The binder covered a largely nonpolar surface on a type II toxin-antitoxin system PemK/MazF family toxin from Roseobacteraceae, running from the target's last helix and C-terminal tail to nearby loops and strands.

Target sequence: MSDNARPPRIEPRIKSAPRPRQVYWCDFPRDAHLPEFWKTRPVLILSPKVRLYGVATVVPLSTKPQPDNHLAHDFASPLPNGGRSWAICSHVTTVAVSRLTLVDGKAPRISDEDFQEVLRLVRGTIPTPRS

Starting 88-residue minibinder: QKHESDEEERKRLMAEYGLDIDEALFAYIMYMQQLGERAMQGQGQAQVQVQVNAEEFEEYLRQIAQQGKFSKEDFEEFIRQYGEDHHQ

Computed backbone of the complex, before any changes:
């Protein structure tokens, strides 16, 4: 009865549900043509009340500057190795919690100041009703 | 010419549904959660991806504004998590 059967439910790799303002590694789906090269990208959690076997609404983080994206926020990387990150607030999306893993055993929280700016930019992506 | 930014216009439009912009943001995030959970549970009819259809979102906003499907407690908790890092 499977029509290329839905993927099996993957056990979460984190033990507690993610909470807003935390950063996790996320294994975004790809065709997996490249082995290690595509395994993880950091995401910032926006949604509250995430269930461990559910989905989270997230903003992906990039190390690539976003000069033409006014909905990207440039800030100090939350990752241990430092550097700069850009929160791509134009790409709010949902991912299964099973795609998330801890950053060196932790879920770092970005500063309140940076999170407020991310939220301000995400407000700019809210679909408006047709006039 | 306009003196109103797109952000100010969005605030005015959301006010037509009785929502301030923070409530609208929370509603948007929760709506995306619903879409994502439906896509995960769907039986192959998950045509609703994470792409938000503006007309369907407008209907959701109207329901929130009229019927209070939106938990004020959850909203206040959401806002509080932004303002203070009281991790012990």
């Amino acid at each position: 009865m499977s029509d290329n059967a839905r993927p099996p439910r993957i056990e979460p790799r984190i033990k507690s549900a993610p909470r807003p303002r935390q950063v996790y590694w996320c294994d975004f789906p790809r065709d997996a043509h490249l082995p290690e090269f595509w395994k993880t990208r950091p995401v910032l959690i926006l949604s509250p009340k995430v269930r461990l076997y559910g989905v989270a609404t997230v903003v992906p983080l990039s190390t690539k500057p976003q000069p033409d994206n006014h909905l990207a926020h440039d800030f100090a990387s939350p990752l241990p190795n430092g550097g700069r990150s850009w929160a791509i607030c134009s790409h709010v999306t949902t991912v299964a919690v099973s795609r998330l893993t801890l950053v060196d055993g932790k879920a770092p929280r970005i500063s309140d100041e940076d999170f407020q700016e991310v939220l301000r930019l995400v407000r700019g992506t809210i679909p408006t009703p047709r006039s | 010419q306009k003196h109103e930014s797109d952000e100010e216009e969005r605030k005015r439009l959301m006010a037509e549904y009785g929502l301030d912009i923070d409530e609208a943001l929370f509603a948007y995030i929760m709506y995306m959660q619903q879409l994502g959970e439906r896509a995960m549970q769907g039986q192959g009819q998950a045509q609703v991806q994470v792409q938000v259809n503006a007309e369907e979102f407008e209907e959701y906003l109207r329901q929130i504004a009229q019927q209070g499907k939106f938990s004020k407690e959850d909203f206040e908790e959401f806002i509080r998590q932004y303002g203070e890092d009281h991790h012990q």

The binder's second helix lay along this surface, with L25 against target L119, V122, R123 and I126, I29 against target L46 and S47, and Q33 hydrogen-bonded to target S47 and T57. Its first and third helices met the tail, and its fourth reached target F115 and L119.

Nothing was measured in a laboratory; every structure and outcome was computed. Each variant was made from and compared with the reference, the best design up to that point. Swaps always refer to binder residues.

## Variant 1: position 24

A24->L left predicted binding about the same. In the second helix, alanine had only grazed target I126, whereas leucine packed against it. However, binder L25 lost its own contact with I126, and binder D22 lost its salt bridge to target R123. Gains and losses seemed to cancel, and the start remained the reference.

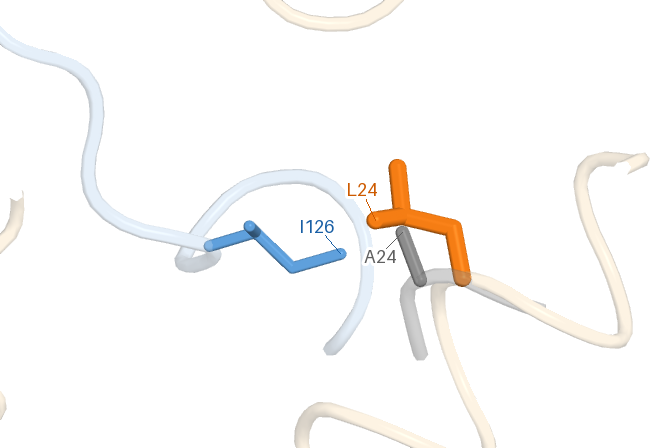
A24->L is shown beside target I126, with the old side chain gray, the new one orange and target residues blue. Dashes in these pictures mark polar contacts in a single prediction; the description keeps to bonds found in a majority of the models.

## Variant 2: positions 21 and 25

With I21->Q and L25->Q, predicted binding was far weaker. Position 21 nearly lost touch with target R123, position 25 left target V122 and I126, and the binder shifted. Polar amides probably suited this greasy patch poorly, though the two swaps could not be judged separately. Neither was kept.

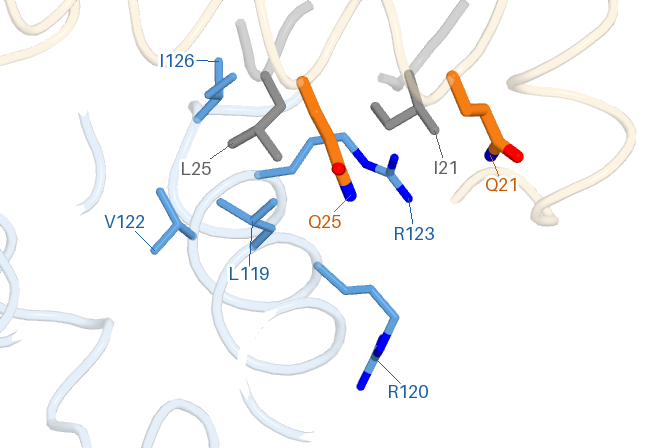
L25->Q and I21->Q are shown with target L119, V122, R123 and I126.

## Variant 3: positions 28 and 84

Y28->W with E84->L gave a better predicted binder, which became the reference. Tryptophan kept tyrosine's packing on target I126 and P127, gave up V122 and donated a hydrogen bond to T125. In the final loop, leucine lay loosely near target Q116, L119 and R123, while neighboring binder Y82 gained contacts with target P20, L46 and P48. Either swap could have been responsible.

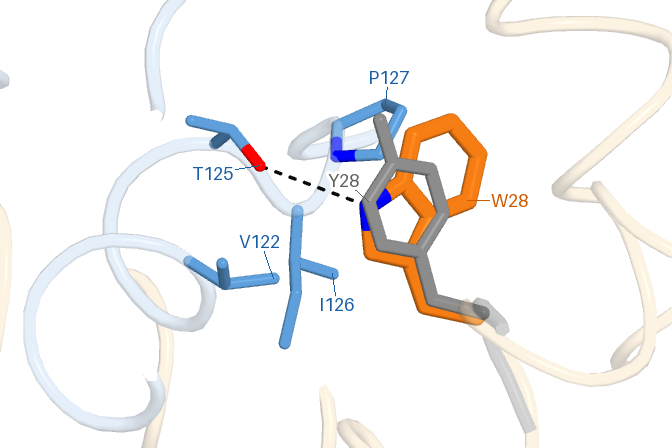
Y28->W is shown with target V122, T125, I126 and P127.

## Variant 4: positions 26 and 57

The variant carrying F26->W and F57->L was expected to be a much weaker binder and was dropped. F26 had scarcely reached target P48, while F57, in the third helix, had rested on target I126 and P127. No reliable complex emerged, so crowding by tryptophan and loss of aromatic packing were only possible explanations.

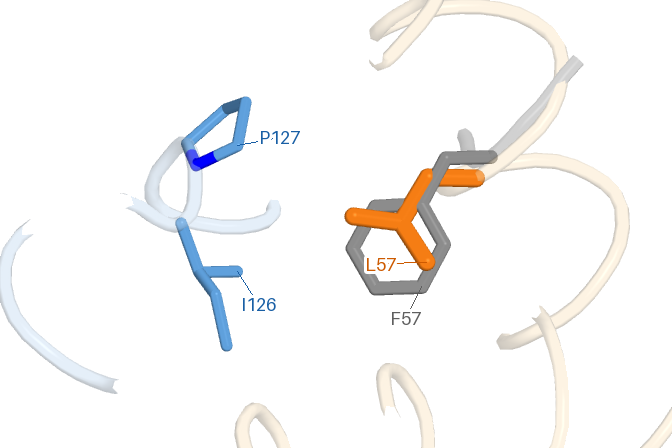
F57->L is shown with target I126 and P127.

## Variant 5: positions 10, 36, 37 and 57

R10->V, G36->Q, E37->D and F57->W together made no clear difference to predicted binding. Valine kept arginine's packing on target G124, I126 and T128 but could not replace its hydrogen bonds to the target backbone. Glutamine hydrogen-bonded to target T94, aspartate formed a salt bridge with target R51, and tryptophan bonded to the backbone of target P127. These additions may have offset the loss, and the reference stood.

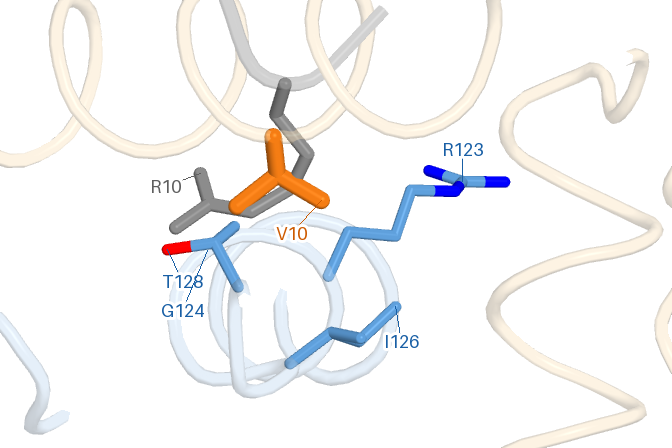
R10->V is shown with target R123, G124, I126 and T128.

## Variant 6: positions 25 and 37

L25->A plus E37->K produced a far poorer predicted binder, with no dependable placement on the target. Leucine had covered target L119, V122 and R123, which alanine was probably too short to do. The other swap reversed a charge beside target V55 and may also have contributed. Both were discarded.

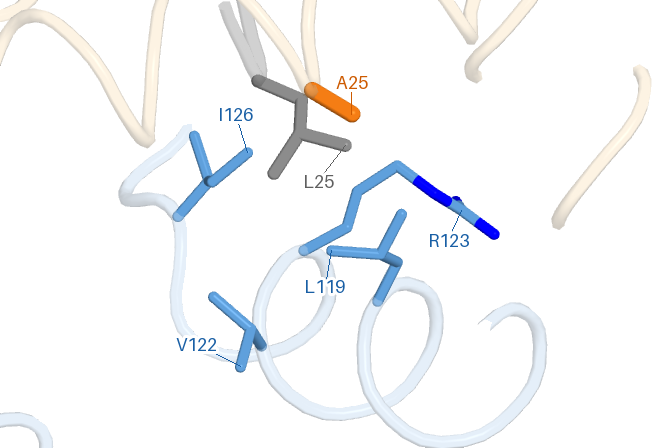
L25->A is shown with target L119, V122, R123 and I126.

## Variant 7: positions 16, 29, 46 and 57

After E16->Q, I29->Y, A46->Q and F57->M, predicted binding was much weaker, and the reference was retained. The complex was too uncertain to interpret. E16 and A46 had made little or no contact, so suspicion fell on tyrosine crowding target L46 and S47, or on methionine replacing the ring against target I126 and P127.

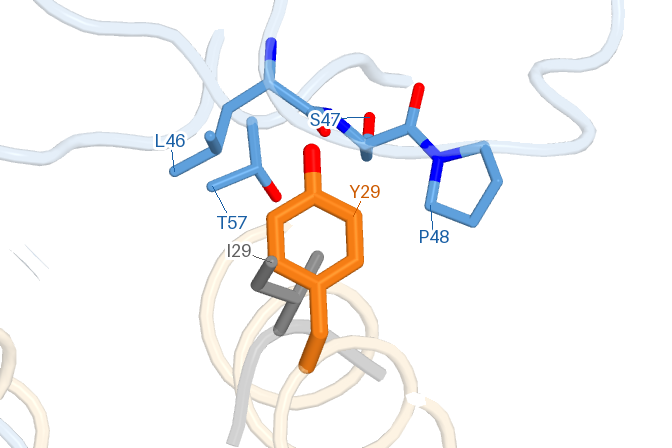
I29->Y, laid onto the reference's pose, is shown with target L46, S47, P48 and T57.

## Variant 8: positions 33 and 82

Q33->H with Y82->T was about as good a predicted binder as the reference and did not replace it. Histidine preserved glutamine's hydrogen bonds to target S47 and T57, though not those to the backbone. Threonine, in the fourth helix, still touched target F115 and L119 but fell short of P20, L46 and P48. Binder F26 and F78 now packed on target P48, perhaps compensating.

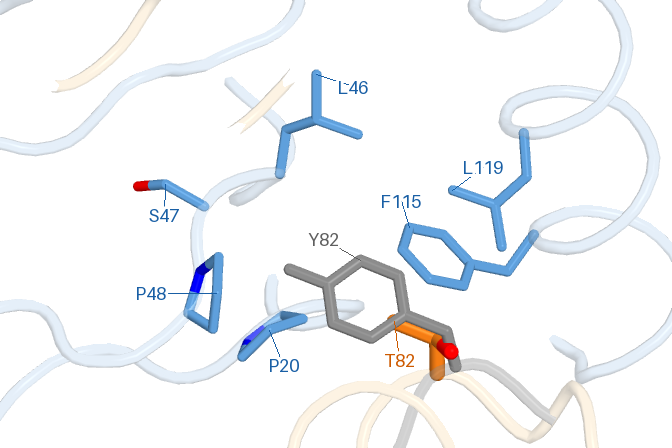
Y82->T is shown with target P20, L46, P48, F115 and L119.

## Variant 9: position 9

E9->R alone made predicted binding stronger, giving a new reference. The first-helix glutamate had merely brushed target R130. Arginine hydrogen-bonded to the backbone of target R123 and packed on G124, contacts that binder R10 gave up, while binder R12 reached target T128 and R130. A positive side chain plausibly suited the exposed carbonyls at the end of the target's helix.

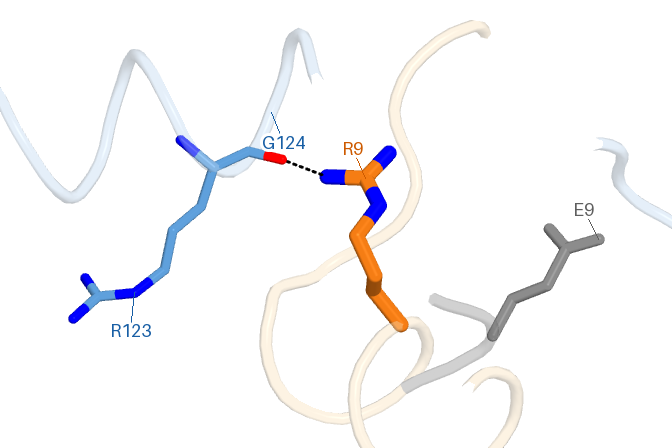
E9->R is shown with target R123 and G124, with the old binder laid onto the new pose.

## Variant 10: position 84

L84->D yielded a much poorer predicted binder and was not kept. Leucine had only skimmed target Q116, L119 and R123, and aspartate made no lasting contact. Further away, binder R9 lost its bond to target R123, and binder Y82 left target P20. The slight local contacts did not explain so large an effect, although the earlier gain on replacing E84 also suggested that an acid was unwelcome here.

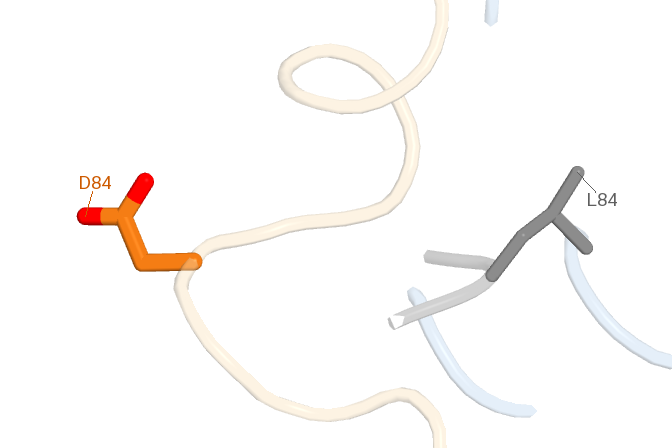
L84->D is shown with the old binder laid onto the new pose and no target residue near enough to draw.

## Variant 11: positions 4, 32, 33 and 36

E4->M, M32->Q, Q33->R and G36->F weakened predicted binding greatly, leaving the reference in place. Position 32 loosened its hold on target V92, T93 and T94. Arginine at 33 abandoned the hydrogen bonds to target S47 and T57 for one to the backbone of P48. Phenylalanine packed on target V55 and T94, but binder M40 left target V55 and A96. These losses apparently outweighed the new packing, including that of M4 on target T128.

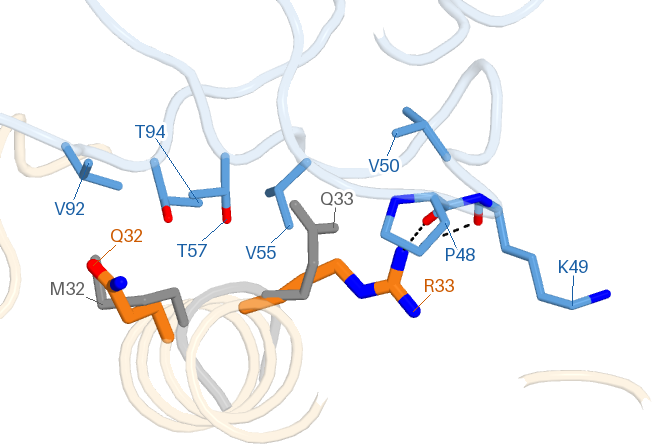
Q33->R and M32->Q are shown with target P48, V55, T57, V92 and T94.

## Variant 12: position 29

On its own, I29->N gave a design expected to be a far weaker binder, and it was set aside. Isoleucine had packed on target L46 and S47; with asparagine, no trustworthy complex formed. Together with the tyrosine variant, this suggested a site needing a nonpolar side chain of moderate size.

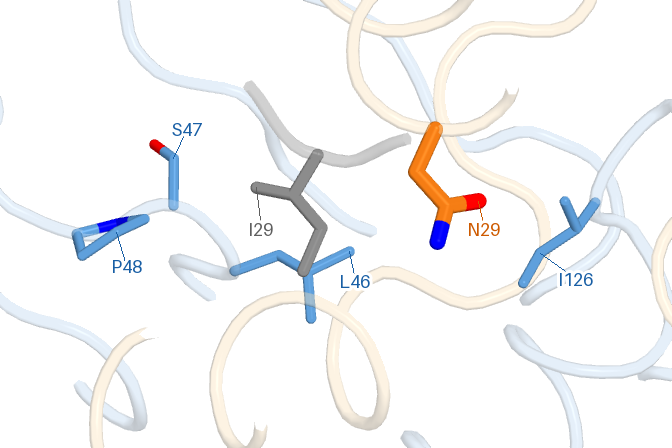
I29->N, laid onto the reference's pose, is shown with target L46, S47, P48 and I126.

## Variant 13: positions 21, 28, 33 and 51

Combining I21->E, W28->Y, Q33->H and Q51->R gave stronger predicted binding, and all were carried forward. The binder shifted, and the restored tyrosine packed on target V122, T125, I126 and P127 and hydrogen-bonded to T125. Histidine lay against target S47, V55, A56 and T57, keeping a bond to T57. Binder E21 hardly met target R123, and binder R51 made no stable contact. Binder R10 returned to target G124 as binder R9 released target R123. No single swap could be credited.

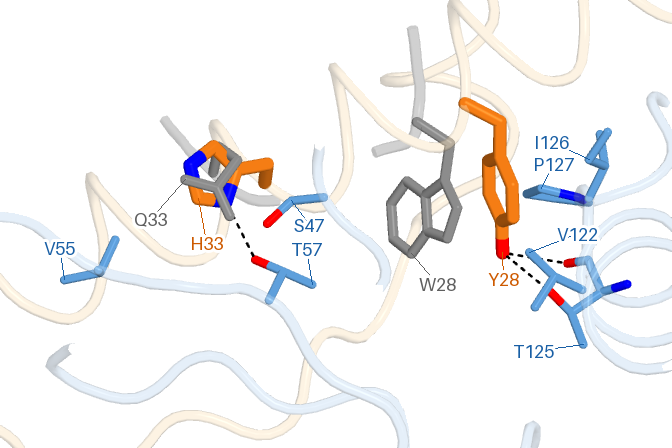
Q33->H and W28->Y are shown with target S47, V55, T57, V122, T125, I126 and P127.

## Variant 14: positions 42 and 82

G42->E with Y82->T made a poorer predicted binder, so the reference held. Position 42 stayed clear of the target. Threonine again lost tyrosine's packing on target P20 and P48 and its hydrogen bond to the backbone of L46. That loss had been tolerated in variant 8, so the cost may have depended on the shifted pose or come from G42->E.

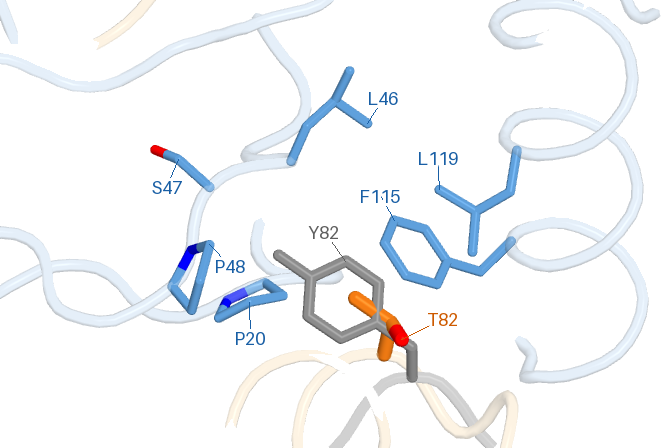
Y82->T is shown with target P20, L46, P48, F115 and L119.

## Variant 15: positions 25 and 54

Predicted binding with L25->V and A54->N was far weaker, and neither swap was retained. Valine touched target R123 but no longer reached L119. Asparagine lost alanine's close fit on target P127, and binder R10 left target G124 and I126. Nonpolar character at 25 was perhaps insufficient without leucine's length, though A54->N could also have caused the decline.

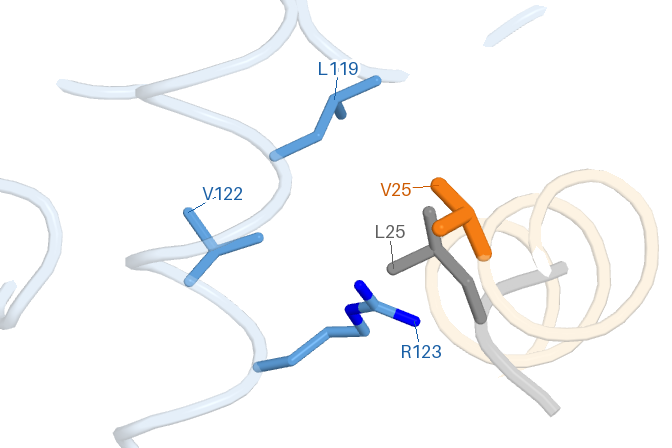
L25->V is shown with target L119, V122 and R123.

## Variant 16: positions 9, 37, 48 and 82

The design with R9->V, E37->L, V48->S and Y82->V was expected to be a much weaker binder and was rejected. R9 had by then only grazed the target's tail, E37 had touched target V55, and V48 had paired its backbone with target T94. Y82 had spanned target P20, P48, F115 and L119, probably beyond valine's reach. Without a credible complex, the cause remained open.

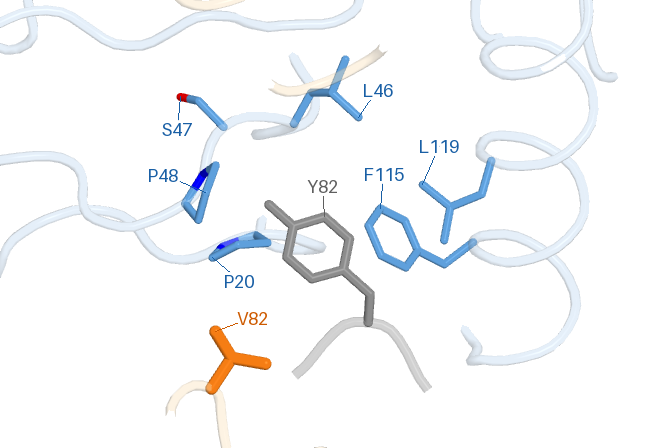
Y82->V, laid onto the reference's pose, is shown with target P20, L46, P48, F115 and L119.

## What the predictions favored

Variant 13 was the best design overall and a far better predicted binder than the start, from which it differed by E9->R, I21->E, Q33->H, Q51->R and E84->L.

Final sequence: QKHESDEERRKRLMAEYGLDEDEALFAYIMYMHQLGERAMQGQGQAQVQVRVNAEEFEEYLRQIAQQGKFSKEDFEEFIRQYGLDHHQ

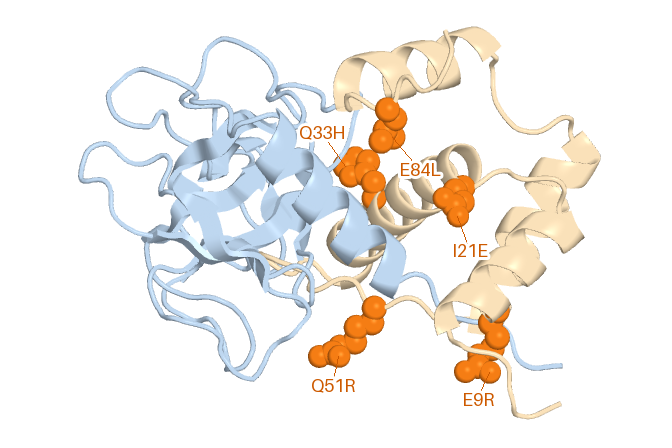
The final complex is shown with the target pale blue, the binder pale orange and side chains that differ from the start as orange spheres.

The predictions favored a nonpolar core on the binder's second helix: leucine at 25 against target L119 and R123, isoleucine at 29 against target L46, and methionine at 32 against target V92. Beside these, they favored an aromatic hydrogen-bond donor at 28 for target T125 to P127, and histidine or glutamine at 33 for target T57.

Around that core, the preferred designs had first-helix arginine near the target's helix end, an aromatic ring at 57, leucine at 84 and, less decisively, tyrosine at 82. In the final model, binder V48 and V50 also paired through their backbones with target T94 and V92.

The clearest things to avoid, each tested alone, were asparagine at 29 and aspartate at 84. Shorter or polar residues at 25, tyrosine at 29, arginine at 33 and nonaromatic residues at 57 also accompanied much weaker predicted binding, but always alongside other swaps.